# Editing an antibody Fv against a plasmid maintenance antidote protein

The surface covered by this antibody Fv lay on the plasmid maintenance system antidote protein from Gammaproteobacteria. It ran from a loop near the N-terminus onto helices, where leucine and aromatic side chains formed a hydrophobic patch bordered by charged residues.

Target sequence: MTYQQHQPPHVGALIYRTYIEPFEHVSANKIASALGVAPSTFNRLLNGKSDLSPEMAVKLSAVLGGSAESWLRLQESYDLWQARQQVNTQSLRRMKFDEPSMSQAATA

Starting Fv: VH: EVQLVESGGGLVQPGGSLRLSCAASGYTFDYSTFHWVRQAPGKGLEWIGGIFIGLERKIFSPKFKGRFTISADTSKNTAYLQMNSLRAEDTAVYYCARYTWNGEGAYWGQGTLVTVSS VL: DIQMTQSPSSLSASVGDRVTITCRASSSISSSYYHWYQQKPGKAPKLLIYSASKNQSGVPSRFSGSRSGTDFTLTISSLQPEDFATYYCQQDKGGVTFGQGTKVEIK

Modelled complex:
């Protein structure tokens, strides 16, 4: 399957929409405190100024739920979409890797 | 493109239980939410609850909390609605809907009828 | 708990008419939480407008959405025969609430 349906959000935008904006008593600073990180570190993530690290994924899993793997997959989806917008593959060619026994055993 | 197929509807007596399934085919985003919505005959749309599959986050309408539960199996691209202690007023067409995180590309199945009657 | 008050509950119009449907939200939230759906008898709802004003792919340009404060408006600039349906607004901040629907009927 090679089709894309929609531009994925940056993980920070997803966190804001899912865990902050709907709740009157939740702030970025409250979550940063619960994560044990500086507010500036967390705000950079929320604003798309930094990417989700594995260390942060473990913390988000512990504090917000979901698995660290799921958090990293969300970051991967965003990164791949960005990369596909920037990388032209039309001039790239698939390398072929013959098995040694296919060609060379037949000639020996 | 994306297809959603609800199943598990049917006739059930008051007090009974049913489990509905919503199978997605094609491509499912990790940041998608699945929602259950019902529509009684001649009535409007009523939200039951939803699940953000990638983050395993569930939310429910207060009306249904306790009687209905939602789950998902991401390996099968399937969401489930478990309905318990069914009443006549639960008679409706039950839809599942899949949204991206911001509502774009929302797609609904054709629904499955649940009839609660003696 | 955000309530959506949709008006009118029904209207009659002729092909070619400009039609306006309004939803009022009980509190102000980001436009990204507001959506409009069309439903024809016996069919599932179909997304028309997401994030208050953005047309879903494949939705004709005669449909448009706008916002003024807590008032969200769906406009059909020139009603077509296939547009006779029931329309619902929806918000999805924290939970989901639908308006009660507006039935658009042929005059």
């Amino acid at each position: 399957m090679t089709y894309q349906q929609h531009q994925p959000p940056h993980v920070g935008a997803l966190i804001y929409r899912t865990y902050i904006e709907p709740f009157e008593h939740v702030s970025a600073n409250k979550i940063a405190s619960a994560l044990g990180v500086a507010p500036s570190t967390f705000n950079r993530l929320l604003n798309g100024k930094s990417d989700l690290s594995p260390e942060m994924a473990v913390k988000l899993s512990a504090v917000l739920g979901g698995s660290a793997e799921s958090w990293l997959r969300l970051q991967e989806s965003y990164d791949l979409w960005q990369a596909r917008q920037q990388v032209n593959t039309q001039s790239l060619r698939r390398m072929k890797f013959d098995e040694p026994s296919m060609s060379q055993a037949a000639t020996a | 493109e994306v297809q959603l197929v609800e199943s598990g509807g049917g006739l059930v007596q008051p007090g009974g239980s049913l489990r509905l399934s919503c199978a997605a085919s094609g491509y499912t985003f990790d940041y998608s939410t699945f929602h259950w919505v019902r529509q009684a005959p001649g009535k409007g749309l009523e939200w039951i609850g939803g699940i953000f599959i990638g983050l395993e986050r569930k939310i429910f309408s207060p009306k249904f909390k306790g009687r209905f539960t939602i789950s998902a199996d991401t390996s099968k691209n399937t969401a489930y609605l478990q309905m318990n202690s069914l009443r006549a007023e639960d008679t409706a067409v039950y839809y599942c809907a899949r949204y991206t995180w911001n509502g774009e590309g929302a797609y609904w199945g054709q629904g499955t009828l649940v009839t609660v009657s003696s | 708990d955000i309530q959506m008050t949709q008006s009118p509950s029904s209207l009659s119009a002729s092909v070619g008419d400009r039609v306006t449907i309004t939803c009022r939200a009980s509190s102000s939230i980001s436009s990204s939480y507001y959506h409009w759906y069309q439903q024809k008898p016996g069919k599932a709802p179909k997304l028309l407008i997401y994030s208050a004003s953005k047309n879903q792919s494949g939705v004709p340009s005669r449909f448009s959405g706008s916002r003024s404060g807590t008032d969200f408006t769906l406009t059909i600039s020139s009603l077509q025969p296939e547009d006779f349906a029931t329309y619902y607004c929806q918000q999805d901040k924290g939970g989901v609430t639908f308006g009660q629907g507006t039935k658009v009927e042929i005059k």

All structures and changes in binding came from prediction, not measurement. Each round edited the reference, meaning the best design up to that point. Binder residues are labelled VH or VL and numbered sequentially along each chain, rather than by an antibody scheme; residues without a chain label belong to the target.

## Round 1: CDR-L1

VL Tyr33→Arg was predicted to strengthen binding, and the edited design became the reference. The tyrosine had rested against Arg17 and Glu21, hydrogen bonding to the latter. The arginine formed a salt bridge with Glu21 and a hydrogen bond to the backbone of Arg17. These gains probably outweighed the cost of placing two arginines close together.

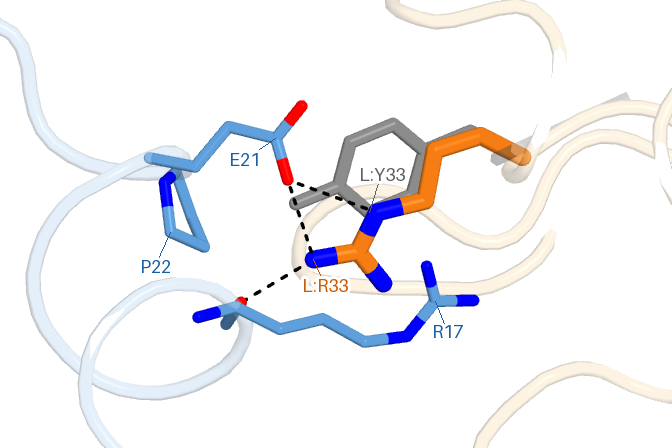
VL Tyr33→Arg, with the old side chain in gray, the new one in orange, and target Arg17, Glu21 and Pro22 in blue. These views use one predicted model apiece and draw its polar contacts as dashes; the text follows the consensus of the predictions, so the two can differ.

## Round 2: CDR-H1 and CDR-H3

The combination VH Phe29→Gly + VH Ser32→Tyr + VH Asn102→Asp was predicted to weaken binding and was dropped. Removing the VH Phe29 ring ended its contact with Tyr3, while VH Tyr32, like the serine before it, found no lasting partner. VH Asp102 hydrogen bonded to His6, where the asparagine had only grazed Arg17. Lost packing or a more flexible loop may have outweighed that bond, but no edit was tested alone.

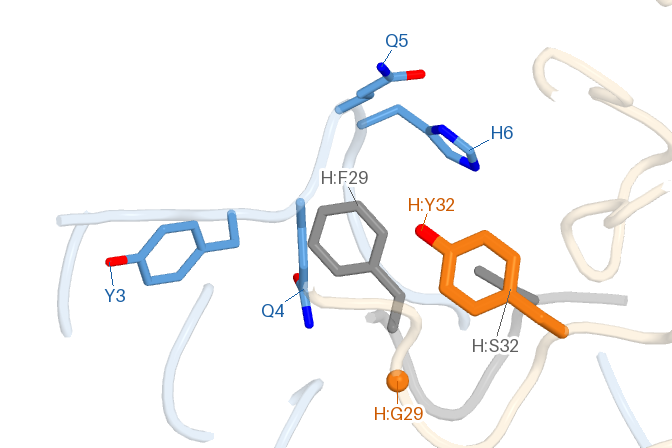
VH Phe29→Gly + VH Ser32→Tyr beside target Tyr3, Gln4, Gln5 and His6.

## Round 3: All three VH loops

Weaker binding was predicted for VH Tyr31→Gly + VH Leu55→Val + VH Thr100→Ser, so the reference stood. Every edit shortened a side chain. VH Gly31 gave up the tyrosine's packing against Pro8 and Pro9, and VH Ser100 lost touch with His6. VH Val55 kept Trp71 but exchanged Thr18 and Leu74 for Tyr19.

The Fv shifted and gained contacts near the target's N-terminus, apparently too little to compensate. Aromatic rings pack well against proline, making the missing tyrosine one plausible contributor.

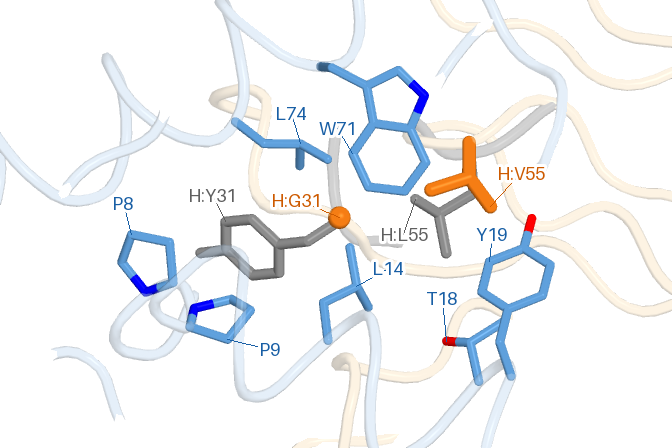
VH Leu55→Val + VH Tyr31→Gly among target residues including Pro8, Pro9, Tyr19, Trp71 and Leu74.

## Round 4: CDR-H1 and CDR-H3

VH Asp30→Leu + VH Ser32→Tyr + VH Asn102→Asp was predicted to be advantageous, and all three edits were carried forward. VH Asp30 had formed a salt bridge with Arg73; the leucine lay against both Arg73 and Leu74. VH position 32 still had no stable contact, and VH position 102 still only brushed Arg17.

An exposed salt bridge competes with water, so covering nonpolar surface may have been worth more here. That made the leucine a plausible source of the gain, although its effect was not isolated.

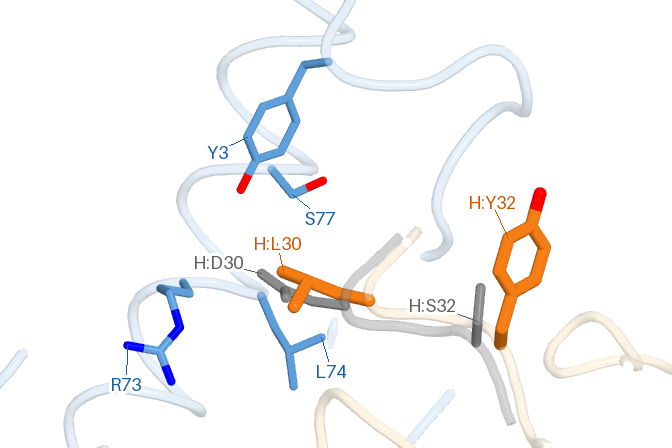
VH Asp30→Leu + VH Ser32→Tyr with target Tyr3, Arg73, Leu74 and Ser77.

## Round 5: CDR-H2

VH Phe52→Asn was predicted to be tolerated, with no gain to displace the reference. The phenylalanine had packed against Leu14, which the asparagine scarcely reached. As the Fv shifted, however, VH Leu55 picked up Leu14 and Tyr19, and the VH Gly54 backbone hydrogen bonded to Ser70. The neighbours may thus have made up for the missing ring.

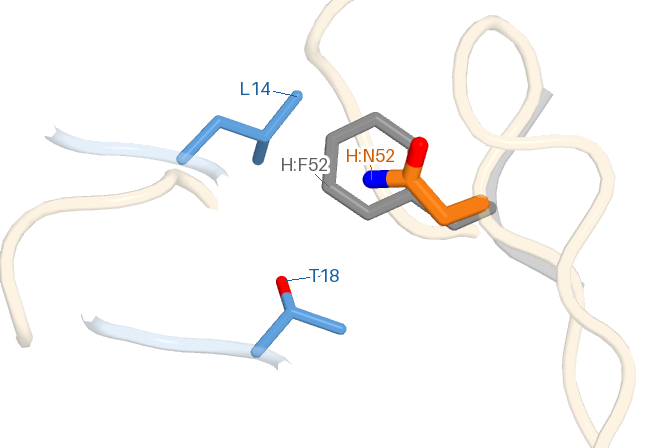
VH Phe52→Asn near target Leu14 and Thr18.

## Round 6: CDR-H3

Predicted binding stayed about the same with VH Asp102→Asn + VH Glu104→Ser, and the reference was kept. Either residue at VH position 102 made only marginal contact with Arg17. The serine lost the glutamate's hydrogen bond to His6, suggesting that neither this bond nor the pair of negative charges added much overall.

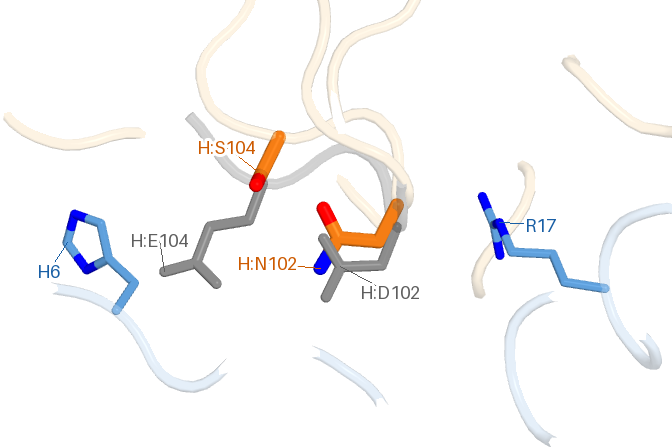
VH Asp102→Asn + VH Glu104→Ser with target His6 and Arg17.

## Round 7: CDR-H2

The single edit VH Leu55→Phe was predicted to be severely damaging and was discarded. The leucine had touched Thr18 and Trp71; the phenylalanine reached these along with Leu14, Ile15, Tyr19 and Leu74. Meanwhile, VH Leu30 lost Leu74 and VH Glu56 lost its hydrogen bond to the Ser67 backbone.

The rigid ring may have crowded the patch, though the contacts did not fully explain so large a drop. Touching more of the target was no guarantee of a better fit.

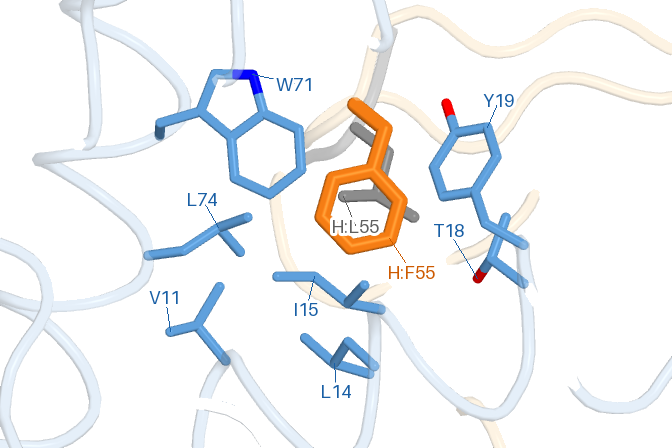
VH Leu55→Phe among target residues including Leu14, Ile15, Thr18, Tyr19, Trp71 and Leu74.

## Round 8: CDR-H2 and CDR-L3

Together, VH Phe52→Arg + VL Asp92→Asn were predicted to weaken binding greatly, and neither was kept. VH Arg52 traded packing against Leu14 for a hydrogen bond to Thr18 and brought a positive charge near Arg17. At the same time, VL Asn92 gave up the aspartate's salt bridge to Arg17. The target's arginine thus lost a countercharge and gained a like-charged neighbour, a probable double penalty.

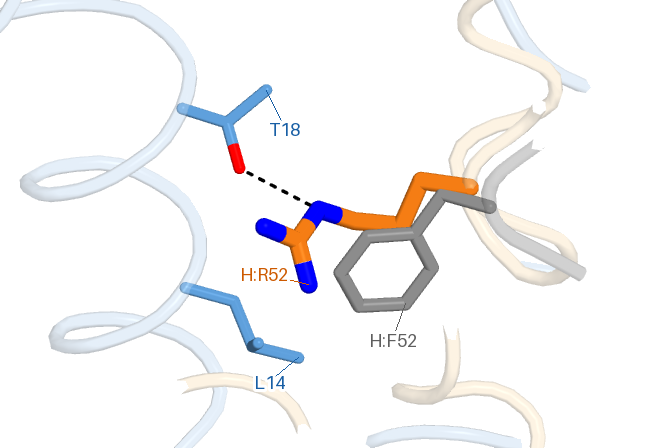
VH Phe52→Arg beside target Leu14 and Thr18.

## Round 9: CDR-H2

VH Phe52→Leu was predicted to be damaging, leaving the reference in place. The leucine only skimmed Leu14 and Thr18, and VH Tyr31 lost both its contact with Ser77 and its hydrogen bond to the Leu74 backbone. Because asparagine had been tolerated here, losing the ring could not be the whole explanation. Perhaps leucine disturbed nearby contacts without the compensating shift seen in round 5.

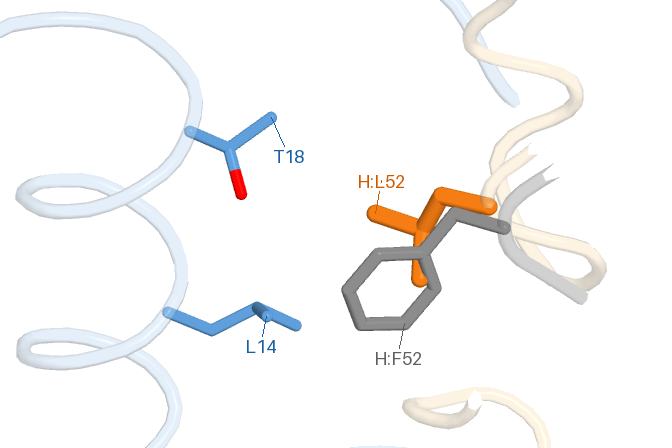
VH Phe52→Leu with target Leu14 and Thr18.

## Round 10: CDR-H1

For VH Tyr27→Trp, the prediction was essentially unchanged binding, so the reference remained. The tyrosine had leaned on Tyr3, whereas the tryptophan made only a glancing contact with Gln5. This edge of the interface appeared to contribute little.

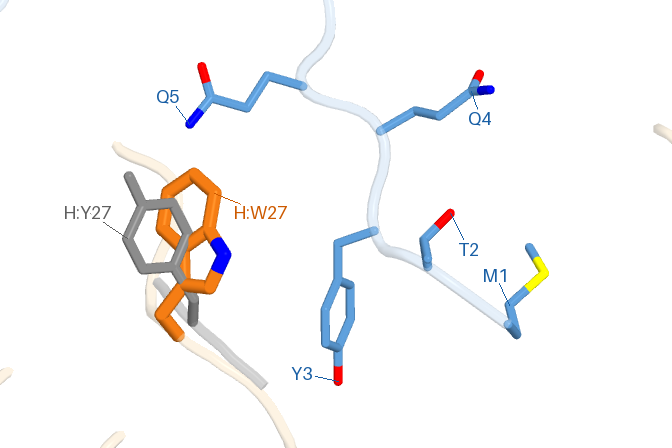
VH Tyr27→Trp alongside target Met1 through Gln5.

## Round 11: CDR-H1, CDR-H2 and CDR-L3

VH Leu30→Asp + VH Arg57→Lys + VL Asp92→Phe was predicted to weaken binding sharply and was set aside. VH Asp30 regained the Arg73 salt bridge but surrendered Leu74. VH Lys57 kept the arginine's contact with Tyr19 and added Thr18 and Phe23, while VL Phe92 rested against Arg17 with no charge to pair with it.

The Fv also moved, and VH Tyr31 lost its hold on Leu74. As in round 8, a large predicted loss accompanied removal of VL Asp92, although other edits could have contributed both times.

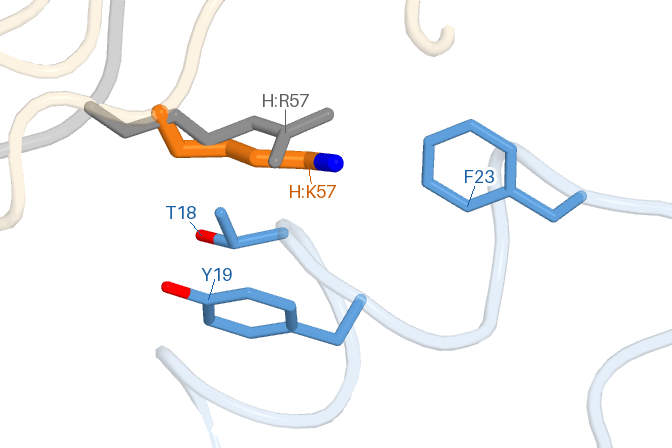
VH Arg57→Lys with target Thr18, Tyr19 and Phe23.

## Round 12: CDR-H1 and CDR-H3

The pair VH Phe29→Gly + VH Gly105→Asp was predicted to strengthen binding, and both edits entered the reference. VH Gly29 gave up the ring's contacts with Gln4 and His6. VH Asp105 hydrogen bonded to the Gln4 backbone, where glycine had offered no stable contact.

The Fv settled into a different position, in which VH Tyr31 bonded to the Pro9 backbone, VH Phe52 reached Leu74, and VH Leu55 gained Ser70 while losing Thr18. Since VH Phe29→Gly had also been in the unfavorable set of round 2, the benefit may have depended on the aspartate or on the pairing.

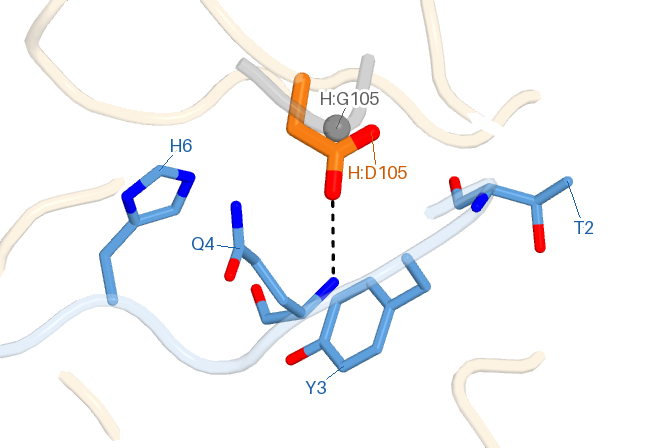
VH Gly105→Asp near target Thr2, Tyr3, Gln4 and His6.

## Round 13: CDR-H2 and CDR-H3

Much weaker binding was predicted for VH Phe52→Leu + VH Trp101→Phe, and the reference held. VH Leu52 lost the packing against Leu14 and Leu74, consistent with the same edit's cost in round 9. VH Phe101 retained the tryptophan's partners, Pro9, Ala13, Leu14 and Arg17, including the hydrogen bond from its own backbone to Arg17. Its smaller ring may have covered them less fully, but its share of the loss was unknown.

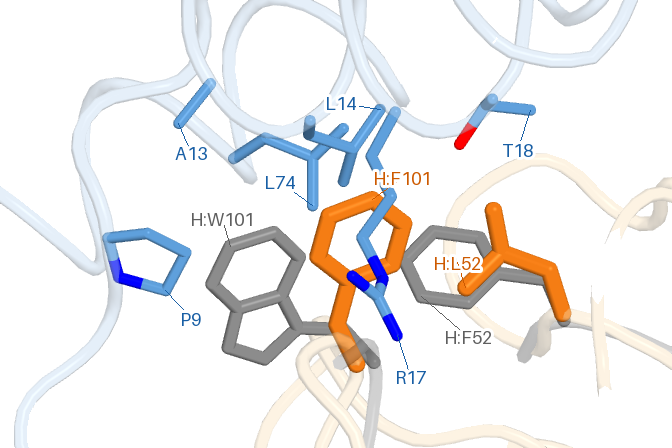
VH Trp101→Phe + VH Phe52→Leu with target Pro9, Ala13, Leu14, Arg17, Thr18 and Leu74.

## Round 14: CDR-H2, CDR-H3 and CDR-L2

VH Leu55→Tyr + VH Arg98→Ile + VL Ser57→Met was predicted to be highly damaging and was not adopted. VH Tyr55 lay against Tyr19 instead of Ser70, Trp71 and Leu74. VL Met57 lost the serine's hydrogen bonds to the backbone of Met1 and Thr2. Neither residue at VH position 98 engaged the target, though an indirect effect was possible.

As the Fv shifted, VH Leu30 and VH Phe52 also left Leu74. A ring at VH position 55 may again have disrupted the hydrophobic patch.

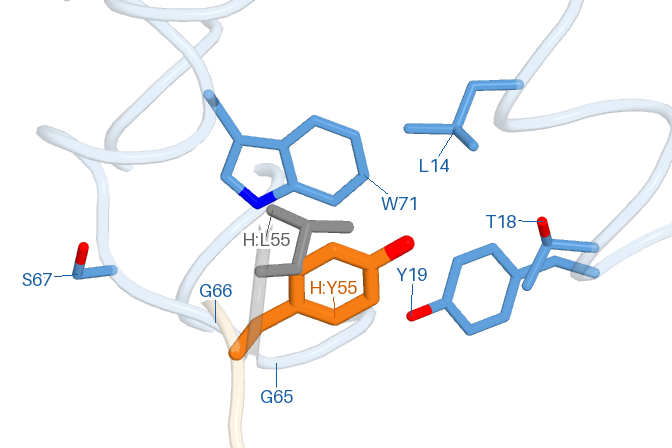
VH Leu55→Tyr among target residues including Leu14, Thr18, Tyr19, Gly66 and Trp71.

## Round 15: CDR-H1

VH Tyr27→Phe was predicted to be tolerated but brought no advantage over the reference, which stayed. The tyrosine by now had no persistent contact, and the phenylalanine packed against Gln4. VH Tyr32 gained a hydrogen bond to the His6 backbone while VH Tyr31 lost its bond to the Pro9 backbone, so the changes may have cancelled.

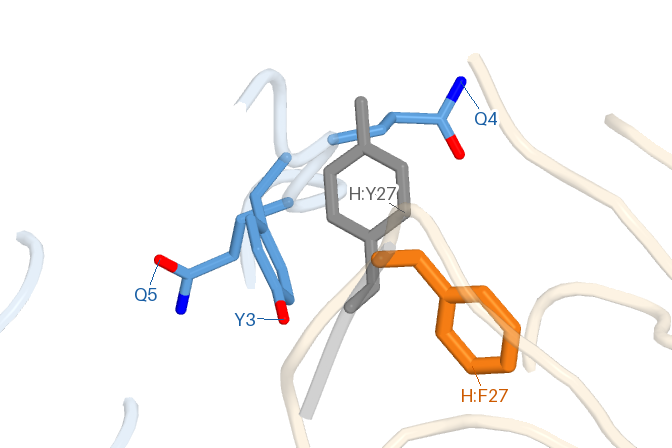
VH Tyr27→Phe beside target Tyr3, Gln4 and Gln5.

## Round 16: CDR-H3

Little difference in binding was predicted for VH Thr100→Phe, and the reference kept its threonine. Both side chains rested on His6, which also gained a hydrogen bond from VH Glu104. There seemed to be room for a ring here, but it found no additional partner.

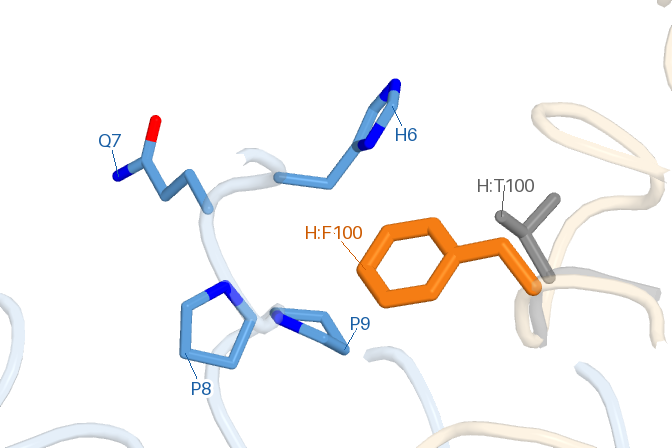
VH Thr100→Phe with target His6, Gln7, Pro8 and Pro9.

## Round 17: CDR-H1, CDR-H2 and CDR-L1

VH Tyr32→Leu + VH Leu55→Trp + VL Ser30→Asp was predicted to weaken binding severely and was rejected. VH Trp55 kept Trp71 and reached Gly66 but lost Ser70 and Leu74. The Fv shifted, separating VH Leu30 from Leu74 and VH Tyr31 from Leu14.

VH Leu32 lost only faint contacts with Gln5 and His6, and VL position 30 grazed Glu21 before and after. The bulky tryptophan was therefore the likeliest cause, though it was not tested alone.

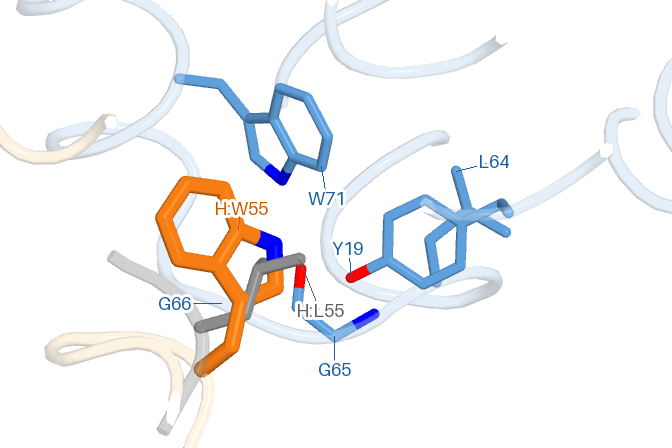
VH Leu55→Trp, with the old binder overlaid on the new pose, near target Tyr19, Leu64, Gly65, Gly66 and Trp71.

## What the predictions favored

The best design overall was the reference from round 12. It carried VH Phe29→Gly + VH Asp30→Leu + VH Ser32→Tyr + VH Asn102→Asp + VH Gly105→Asp + VL Tyr33→Arg. It was predicted to bind far better than the starting Fv, with a confidently modelled interface.

Final Fv: VH: EVQLVESGGGLVQPGGSLRLSCAASGYTGLYYTFHWVRQAPGKGLEWIGGIFIGLERKIFSPKFKGRFTISADTSKNTAYLQMNSLRAEDTAVYYCARYTWDGEDAYWGQGTLVTVSS VL: DIQMTQSPSSLSASVGDRVTITCRASSSISSSRYHWYQQKPGKAPKLLIYSASKNQSGVPSRFSGSRSGTDFTLTISSLQPEDFATYYCQQDKGGVTFGQGTKVEIK

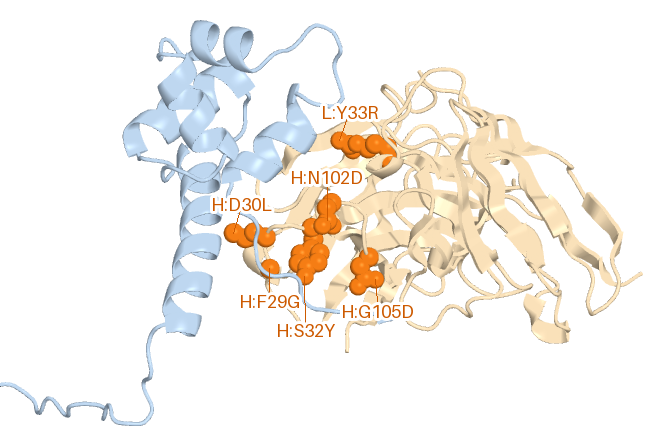
The whole final complex, with the target in pale blue, the binder in pale orange and the side chains that differ from the start as orange spheres.

The predictions favored closely fitted nonpolar side chains over Leu14, Trp71 and Leu74, supplied by VH Leu30, VH Phe52 and VH Leu55. The rings of VH Tyr31 and VH Trp101 extended that cover to Pro9, although neither was tested separately. At the charged border, the favored designs paired VL Arg33 with Glu21 and VL Asp92 with Arg17. Along the target's N-terminal loop, the short polar side chains of VH Asp105 and VL Ser57 hydrogen bonded to the backbone, while VH positions 27, 100 and 104 accepted some variation.

The clearest thing to avoid was an aromatic residue at VH position 55, followed by combinations that removed the VL Asp92 charge. At VH position 52, asparagine was tolerated but leucine was not, so hydrophobicity alone was a poor guide. Overall, the predictions favored a binder that kept Leu74 covered without excess bulk and gave both Arg17 and Glu21 an oppositely charged partner.